# Refining a nanobody against ribonuclease P protein component 4

The target is ribonuclease P protein component 4 from Candidatus Woesearchaeota archaeon, a subunit of the enzyme that trims precursor tRNAs. The site combines one face of a helix with a nearby loop that runs into another helical segment.

Target sequence: MAKRHMIIKKNAENKVIALDRINVLFNEAKSVFSSNRTLADRYVSLARKISMKYKVKIPSCFKRSFCKHCYSYLVPSVNSRVRVREKMIVIYCDNCKRFSRFRYKE

Starting nanobody: DVQLVESGGGLVQPGGSLRLSCAASESISSTIYIAWYRQGPGEQRELVAVIRVDGPIYYADSVKGRFTISRDNAKNMVYLLMSNLRPEDTAVYYCNRHLRGPWGQGTQVTVSS

Predicted structure:
């Protein structure tokens, strides 16, 4: 059907738009965290909604910037603790008291 | 700001192949994505292909199966391999890391007998 064809043809463009918006939201969350942690958390929430709506995974560079469990925006030594082991990054969230583990590339 | 320079365009016959290059002025390893766009005569610019820093690749339906985007972070290069070219692929091709400008000069691809 013509309607479905148009939706399919625009899928890649919609994903790029979603990626640009997610990038902006995480940059804004970083910028406001020191003055308004609640607003930083709202930006994370909005970025996650955009990710789910357009089926676009949040870029890996931002996945360590929020808690995988409670979705608080995280700043090391402020509301999170970061430990590096061999090929693992371990992040402790002060808000929900849970650990998140990430494997990283050199 | 990272500057991106397109090259590799030219005149090819229908059914032919061409590889475009996008050279970055600095490291692209932290750039969220790089994409190729094209603008045909009298046409609006359209997205062609996207490569994300974390791996996923997206193509416009009109080029899927014929074009391949790839990247070489060590050389700060992104490539667009175009195969089975058609006259409707004639356009100026641009690479960019934003949906909106600024745009480079682009590289002209002309598919004609």
């Amino acid at each position: 059907m013509a309607k479905r064809h148009m939706i399919i043809k625009k899928n890649a463009e919609n994903k790029v738009i979603a990626l640009d918006r997610i990038n902006v939201l995480f940059n804004e969350a970083k910028s406001v965290f020191s003055s308004n942690r609640t607003l930083a958390d709202r930006y994370v929430s909005l970025a996650r909604k955009i990710s789910m709506k357009y089926k676009v995974k949040i870029p890996s560079c931002f996945k360590r910037s929020f808690c995988k469990h409670c979705y608080s925006y995280l700043v090391p030594s402020v509301n999170s603790r970061v430990r590096v082991r061999e090929k693992m990054i371990v992040i402790y969230c002060d808000n929900c008291k849970r650990f998140s583990r990430f494997r990283y590339k050199e | 700001d990272v500057q991106l320079v397109e090259s590799g365009g030219g005149l090819v016959q229908p059914g032919g192949s061409l590889r475009l290059s996008c050279a970055a002025s600095e490291s692209i390893s932290s750039t969220i994505y790089i994409a190729w766009y094209r603008q045909g005569p009298g046409e609006q610019r359209e997205l062609v292909a996207v490569i994300r820093v974390d791996g996923p690749i997206y193509y416009a339906d009109s080029v899927k199966g014929r074009f391949t985007i790839s990247r070489d972070n060590a050389k700060n290069m992104v490539y667009l391999l175009m195969s089975n070219l058609r006259p409707e692929d004639t356009a100026v091709y641009y690479c960019n890391r934003h949906l909106r400008g600024p745009w480079g000069q682009g590289t002209q691809v002309t598919v004609s007998s």

Numbering is sequential along each chain and follows no antibody scheme. Every structure and binding outcome described here is computed rather than measured.

At the start, the nanobody's Tyr33, Leu47, Val50, Tyr58 and Leu99 cover the target helix between Ala12 and Asp20. Its Arg52 hydrogen-bonds to the backbone of target Lys57, and its Ile32 rests against target Pro59 and Phe62. Each variant is built on, and compared with, the best design so far, called the parent.

## 1. Arg52 to Gln, Val53 to Asp, His98 to Gly

These replacements are predicted to strengthen binding, and the variant becomes the parent. In CDR2, Val53 has no stable contact, whereas Asp53 sits against target Pro59 and Ser60, hydrogen-bonding to the Ser60 side chain and the backbone of Ser60 and Cys61. A carboxylate suits the exposed amides at the start of a helix, which may explain the gain, although no replacement is tested alone. Gln52 keeps the arginine's contacts, Gly98 gives up only a marginal one, and binder Asp54 gains a salt bridge to target Lys63.

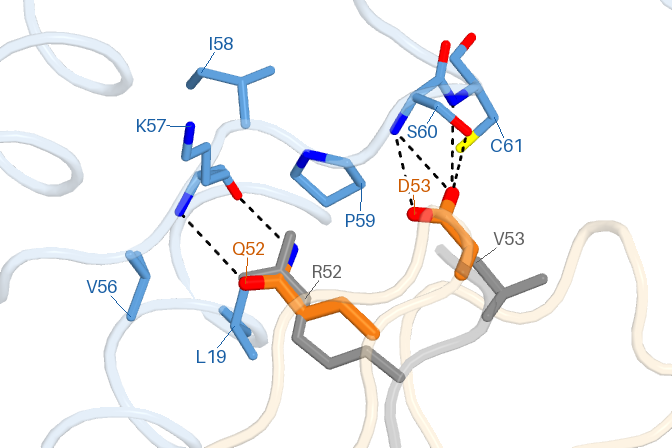
Arg52 to Gln and Val53 to Asp, with old side chains gray, new ones orange, and target Leu19 and Val56 through Cys61 blue. In every panel, a dashed line is a polar contact in that particular model; some don't hold up in repeat predictions, and the text doesn't count them.

## 2. Ser29 to Ile, Ile32 to Pro, Pro56 to Thr

The variant outperforms the parent in silico and takes its place. In CDR1, Pro32 keeps the isoleucine's contacts with target Pro59 and Phe62 and trades Asn23 for Cys61. Its compact ring may fit this nonpolar patch or stiffen the loop. Position 29 stays off the interface, and Thr56 still meets target Lys57. The Asp54 salt bridge and binder Tyr33's hydrogen bond to target Asp20 disappear, so the contacts do not fully explain the gain.

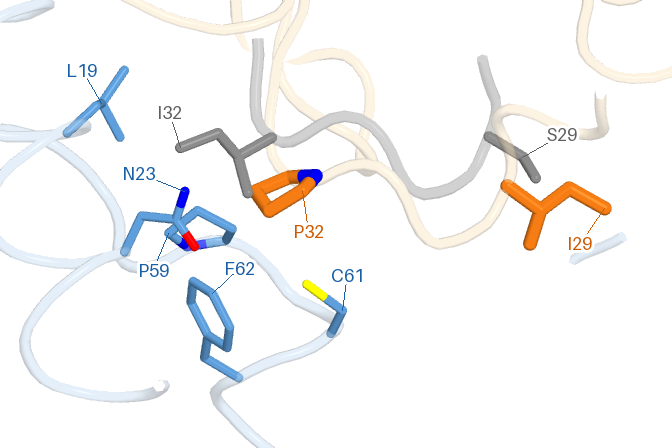
Ile32 to Pro and Ser29 to Ile, with target Asn23, Pro59, Cys61 and Phe62.

## 3. Asp54 to Asn, Tyr58 to Asp, Leu99 to Phe

This variant is expected to be a weaker binder and is dropped. Tyr58 lies against target Lys15 and Val56 and hydrogen-bonds to the Lys57 backbone. Asp58 offers only a salt bridge to Lys15, probably poor compensation for the ring. Phe99 loses target Val16, Asn54 stays peripheral, and hydrogen bonding by binder Gln52 and Asp53 also suffers.

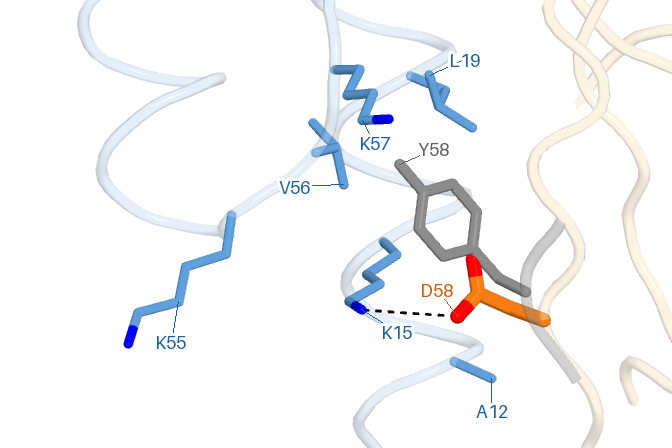
Tyr58 to Asp, with target Lys15, Val56 and Lys57.

## 4. Gln52 to Met, Asp53 to Trp, Tyr58 to Arg

Together these are predicted to weaken binding greatly, so the parent stays. The variant cannot be placed reliably on the target, leaving its contacts unknown. All three original residues hydrogen-bond to the target backbone, at Lys57, Ser60 or Cys61, and the new side chains seem unlikely to reproduce that arrangement.

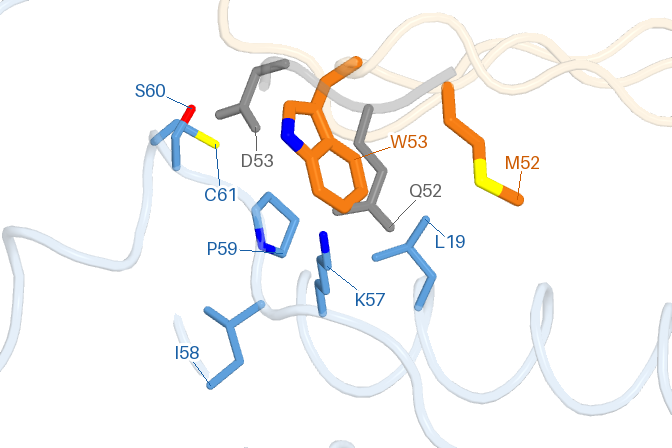
Asp53 to Trp and Gln52 to Met, with target Leu19 and Lys57 through Cys61.

## 5. Ser30 to Pro, Asp53 to Ser, Thr56 to Tyr

In silico, this combination underperforms by a wide margin and is discarded. Ser53 still hydrogen-bonds to target Ser60 but loses the aspartate's packing and its bonds to the backbone of Ser60 and Cys61. Binder positions 30 and 56 keep their contacts, making that lost grip the likeliest cause.

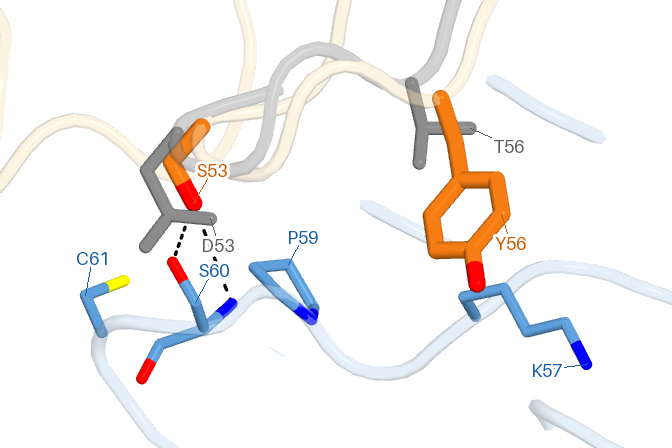
Asp53 to Ser and Thr56 to Tyr, with target Lys57, Pro59, Ser60 and Cys61.

## 6. Ser30 to Ala, Pro32 to Thr, Tyr58 to Leu

A much weaker binder is expected, and the parent is retained. No dependable model of the complex emerges. Ser30 only grazes the target in the parent, so suspicion falls on removing Pro32 from the patch around target Phe62 and the Tyr58 ring from target Lys15 and Val56.

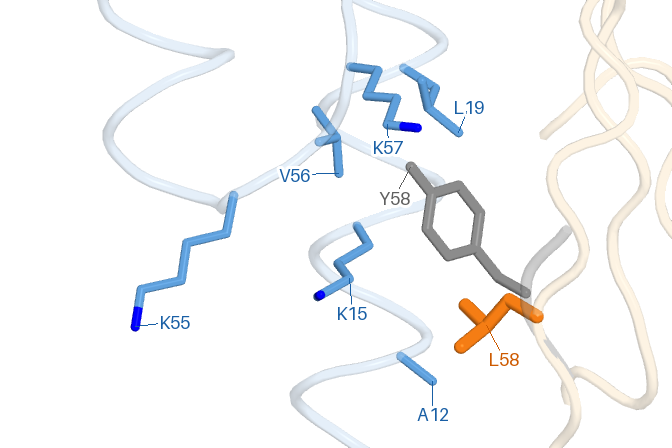
Tyr58 to Leu, with target Ala12, Lys15 and Val56.

## 7. Ser30 to Gly, Thr31 to Ile, Ile57 to Thr, Arg100 to Gly

This set is predicted to strengthen binding, and all four replacements are carried forward. None of the new residues makes a substantial contact, and Gly100 even gives up the arginine's salt bridge to target Asp20. However, binder Tyr33 regains its hydrogen bond to that aspartate, and Leu99 in CDR3 shifts from target Val16 and Ile17 to Asn23 and Val24. The benefit may be indirect, arising from how the loops settle.

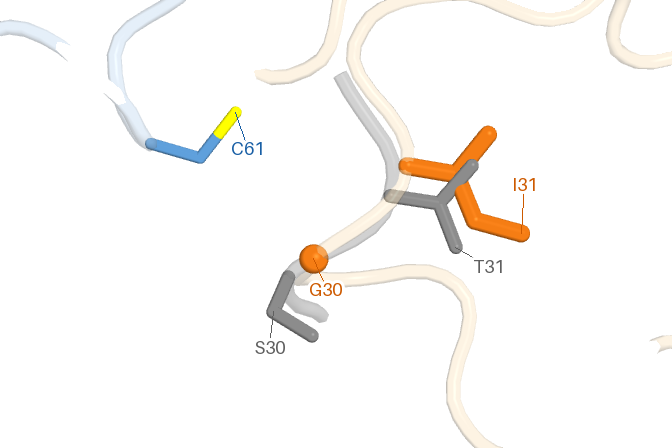
Ser30 to Gly and Thr31 to Ile, with target Cys61.

## 8. Pro32 to Asn, Asp54 to Asn, Thr56 to Ile, Tyr58 to Asn

The variant severely underperforms the new parent in silico and is set aside. Its binding geometry is uncertain. In the parent, Asp54 forms a salt bridge with target Lys57, which neutral asparagine cannot make. Polar amides also replace the rings of Pro32 and Tyr58, plausibly costing packing in separate parts of the site.

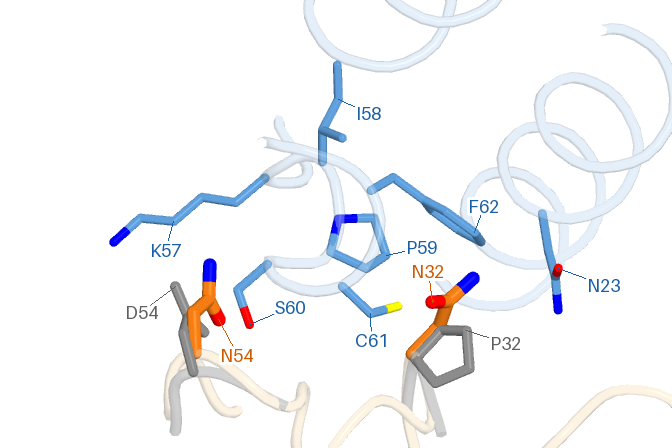
Pro32 to Asn and Asp54 to Asn, overlaid on the parent's pose, with target Asn23 and Lys57 through Phe62.

## 9. Asp54 to Lys, Thr56 to Arg, Tyr58 to Val

These changes are predicted to weaken binding sharply and are not kept. Lys54 touches target Ser60 in place of the salt bridge to Lys57, while Arg56 brings a positive charge close to that same lysine. Val58 reaches only target Ala12, abandoning Lys15 and Val56. Repulsion and lost packing could both contribute.

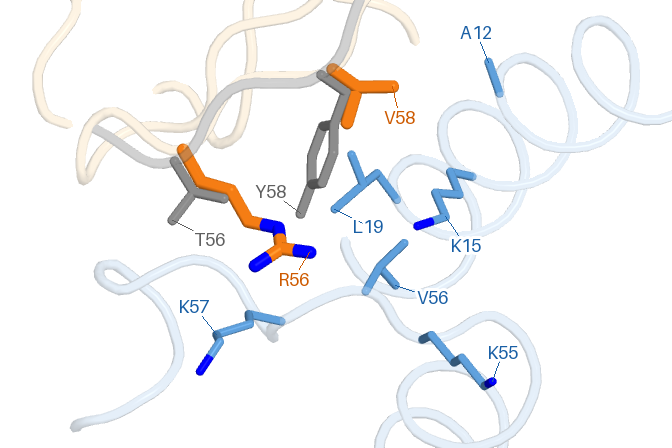
Tyr58 to Val and Thr56 to Arg, with target Ala12, Lys15, Val56 and Lys57.

## 10. Gly30 to Ser, Tyr33 to Phe, Tyr58 to Met

The result is expected to be a weaker binder, leaving the parent in place. Phe33 preserves the tyrosine's packing against target Val16, Leu19 and Asp20 but lacks the hydroxyl that bonds to Asp20. Met58 holds target Lys15 but loses Val56, and Ser30 remains marginal. Binder Leu99 slides back toward target Val16 and Ile17.

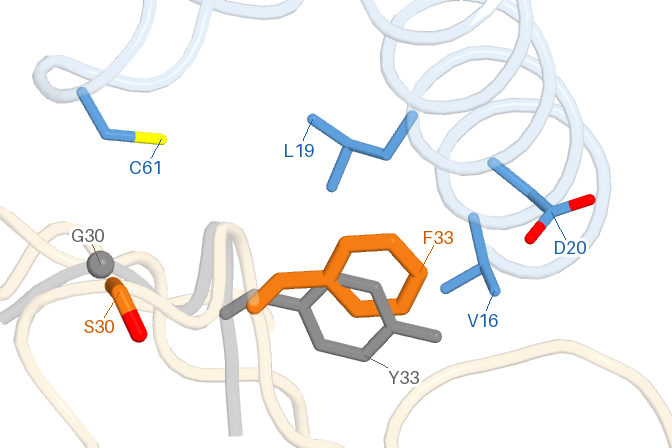
Tyr33 to Phe and Gly30 to Ser, with target Val16, Leu19, Asp20 and Cys61.

## 11. Tyr33 to Leu, Asp53 to Thr, Tyr59 to Ile

This variant underperforms heavily in silico and is rejected. Without a trustworthy pose, only the old contacts offer clues. Tyr59 merely brushes target Ala12, so the more probable costs are the Tyr33 ring on the target helix and the Asp53 carboxylate at target Ser60 and Cys61.

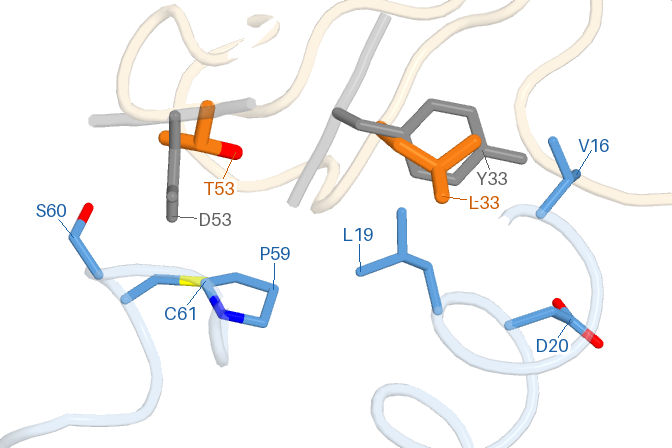
Tyr33 to Leu and Asp53 to Thr, with target Val16, Asp20, Ser60 and Cys61.

## 12. Gly30 to Trp, Tyr33 to Phe, Tyr58 to Phe

Predicted binding is essentially unchanged, and the parent stays. Phe33 again loses the hydrogen bond to target Asp20, and even tryptophan at position 30 hardly reaches the target. Phe58 leaves target Val56 but spreads across Ala12, Lys15, Val16 and Leu19. Comparison with variant 10 suggests that a ring serves position 58 better than methionine, although position 30 differs too.

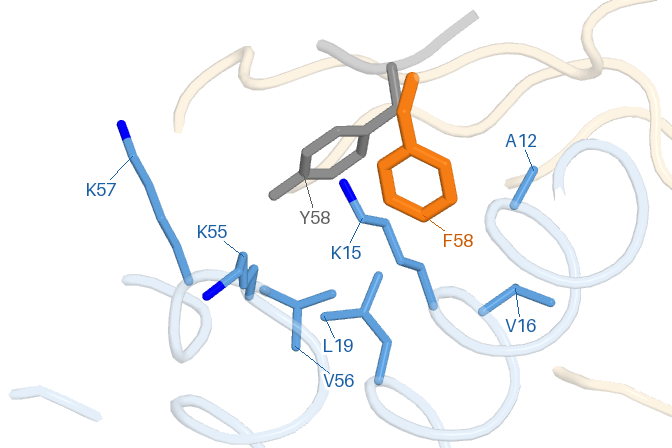
Tyr58 to Phe, with target Ala12, Lys15, Val16 and Leu19.

## 13. Pro32 to Ser, Tyr33 to Phe, Asp53 to Gly, Tyr58 to Leu

The combination is expected to be a far weaker binder and goes no further. Gly53 loses the aspartate's hydrogen bonds entirely. Ser32 bonds to target Asn23 but releases Cys61 and Phe62, Phe33 no longer reaches target Asp20, and Leu58 exchanges target Val56 for Ala12. Since variant 12 tolerates Phe33, the other replacements are the stronger suspects.

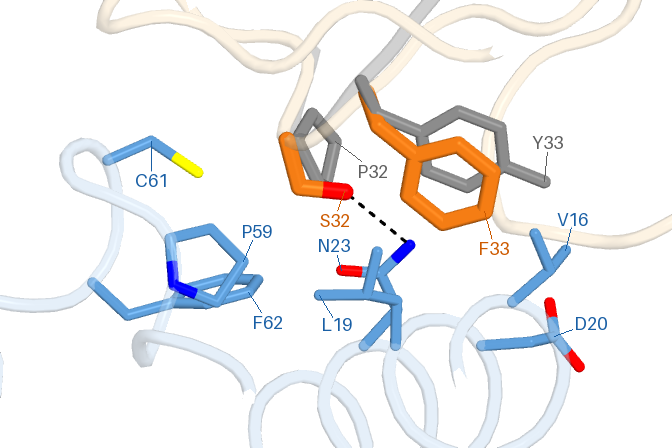
Pro32 to Ser and Tyr33 to Phe, with target Asp20, Asn23, Pro59 and Phe62.

## 14. Tyr33 to Asn, Tyr58 to Arg, Leu99 to Ala

These replacements are predicted to weaken binding drastically, and none is adopted. The complex is too uncertain to read. The original side chains cover the target helix from Lys15 to Val24, so much of that packing is presumably lost, and Arg58 may also be repelled by target Lys15.

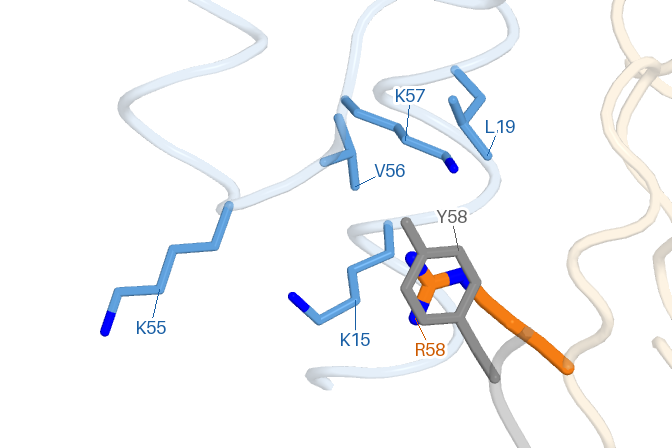
Tyr58 to Arg, with target Lys15, Lys55, Val56 and Lys57.

## 15. Pro32 to Ala, Tyr58 to Phe, Gly98 to Gln, Leu99 to Asn

The variant roughly matches the parent in silico and does not displace it. Ala32 retains only target Pro59, while Phe58 again lies broadly on the helix. Asn99 gives up the leucine's packing but touches target Val16 and bonds through its own backbone to Asp20. Gln98 stays marginal, and binder Thr56 gains a hydrogen bond to target Lys57. Gains and losses may simply cancel.

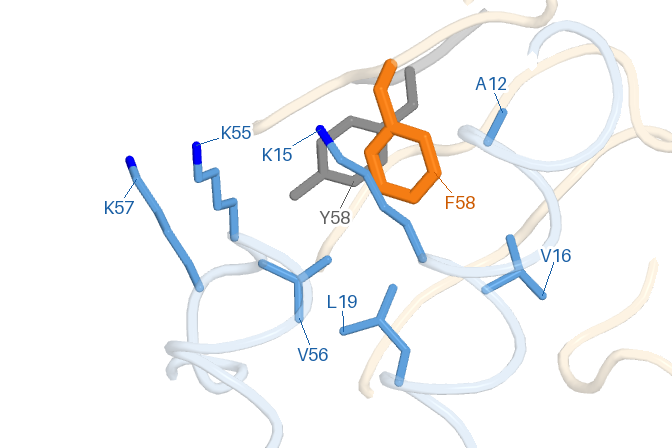
Tyr58 to Phe, with target Ala12, Lys15, Val16, Leu19 and Val56.

## 16. Pro32 to Trp, Asp53 to Val, Thr56 to Asp

This variant is expected to be a much weaker binder and is not retained. Trp32 loses target Cys61 but adds Leu19, Ile22 and Asn23, and Asp56 takes over from Asp54 the salt bridge to target Lys57. Val53, however, only skims target Pro59 and has none of the aspartate's hydrogen bonds. The added packing apparently cannot compensate, or the bulky tryptophan may itself disturb the fit.

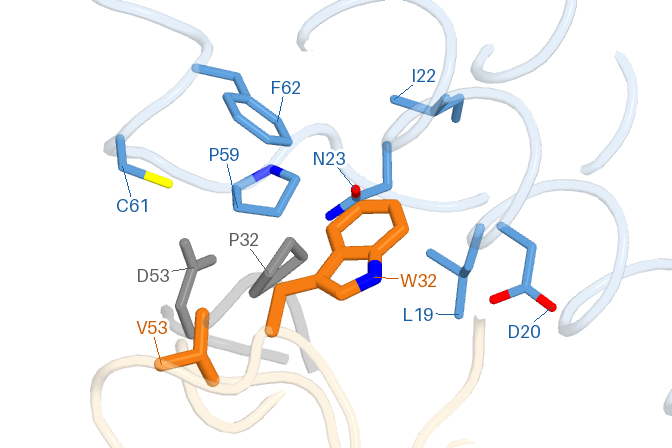
Pro32 to Trp and Asp53 to Val, with target Leu19, Ile22, Asn23 and Pro59 through Phe62.

## The final design and what the target wants

Variant 7 is the best overall and is predicted to bind far more strongly than the starting nanobody. It combines the replacements of variants 1, 2 and 7.

Final sequence: DVQLVESGGGLVQPGGSLRLSCAASESIIGIPYIAWYRQGPGEQRELVAVIQDDGTTYYADSVKGRFTISRDNAKNMVYLLMSNLRPEDTAVYYCNRGLGGPWGQGTQVTVSS

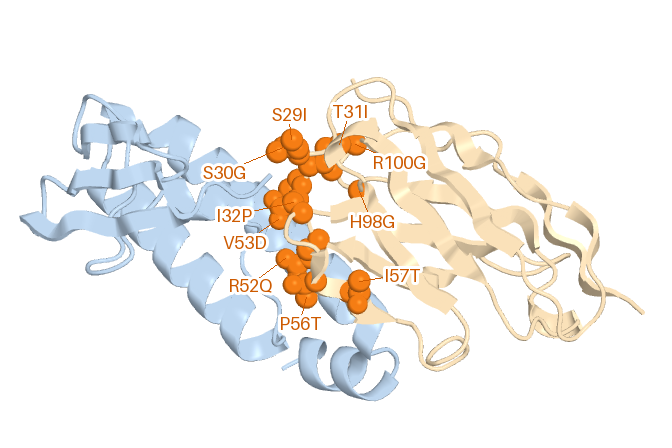
The final complex, with the target pale blue, the nanobody pale orange, and side chains that differ from the start as orange spheres.

Because replacements always come in groups, preferences at single positions remain inferences. Most consistently, the predictions favor aspartate at binder position 53, hydrogen-bonded to target Ser60 and Cys61, and aromatic rings at binder positions 33 and 58 against the target helix. Tyrosine fills both aromatic positions in the best design, and phenylalanine can be tolerated.

Around these anchors, the favored design places compact, nonpolar Pro32 on target Pro59, Cys61 and Phe62, with alanine tolerated in one combination. Binder Gln52 and Asp54 engage the backbone and charge of target Lys57, respectively, and framework Leu47 and Val50 cover target Val16. Binder Leu99 extends the interface to target Val24, though this position appears less strict.

The predictions argue against replacing Asp53, putting nonaromatic residues at binder positions 33 or 58, making position 32 polar or very bulky, and adding positive charge near target Lys15 and Lys57.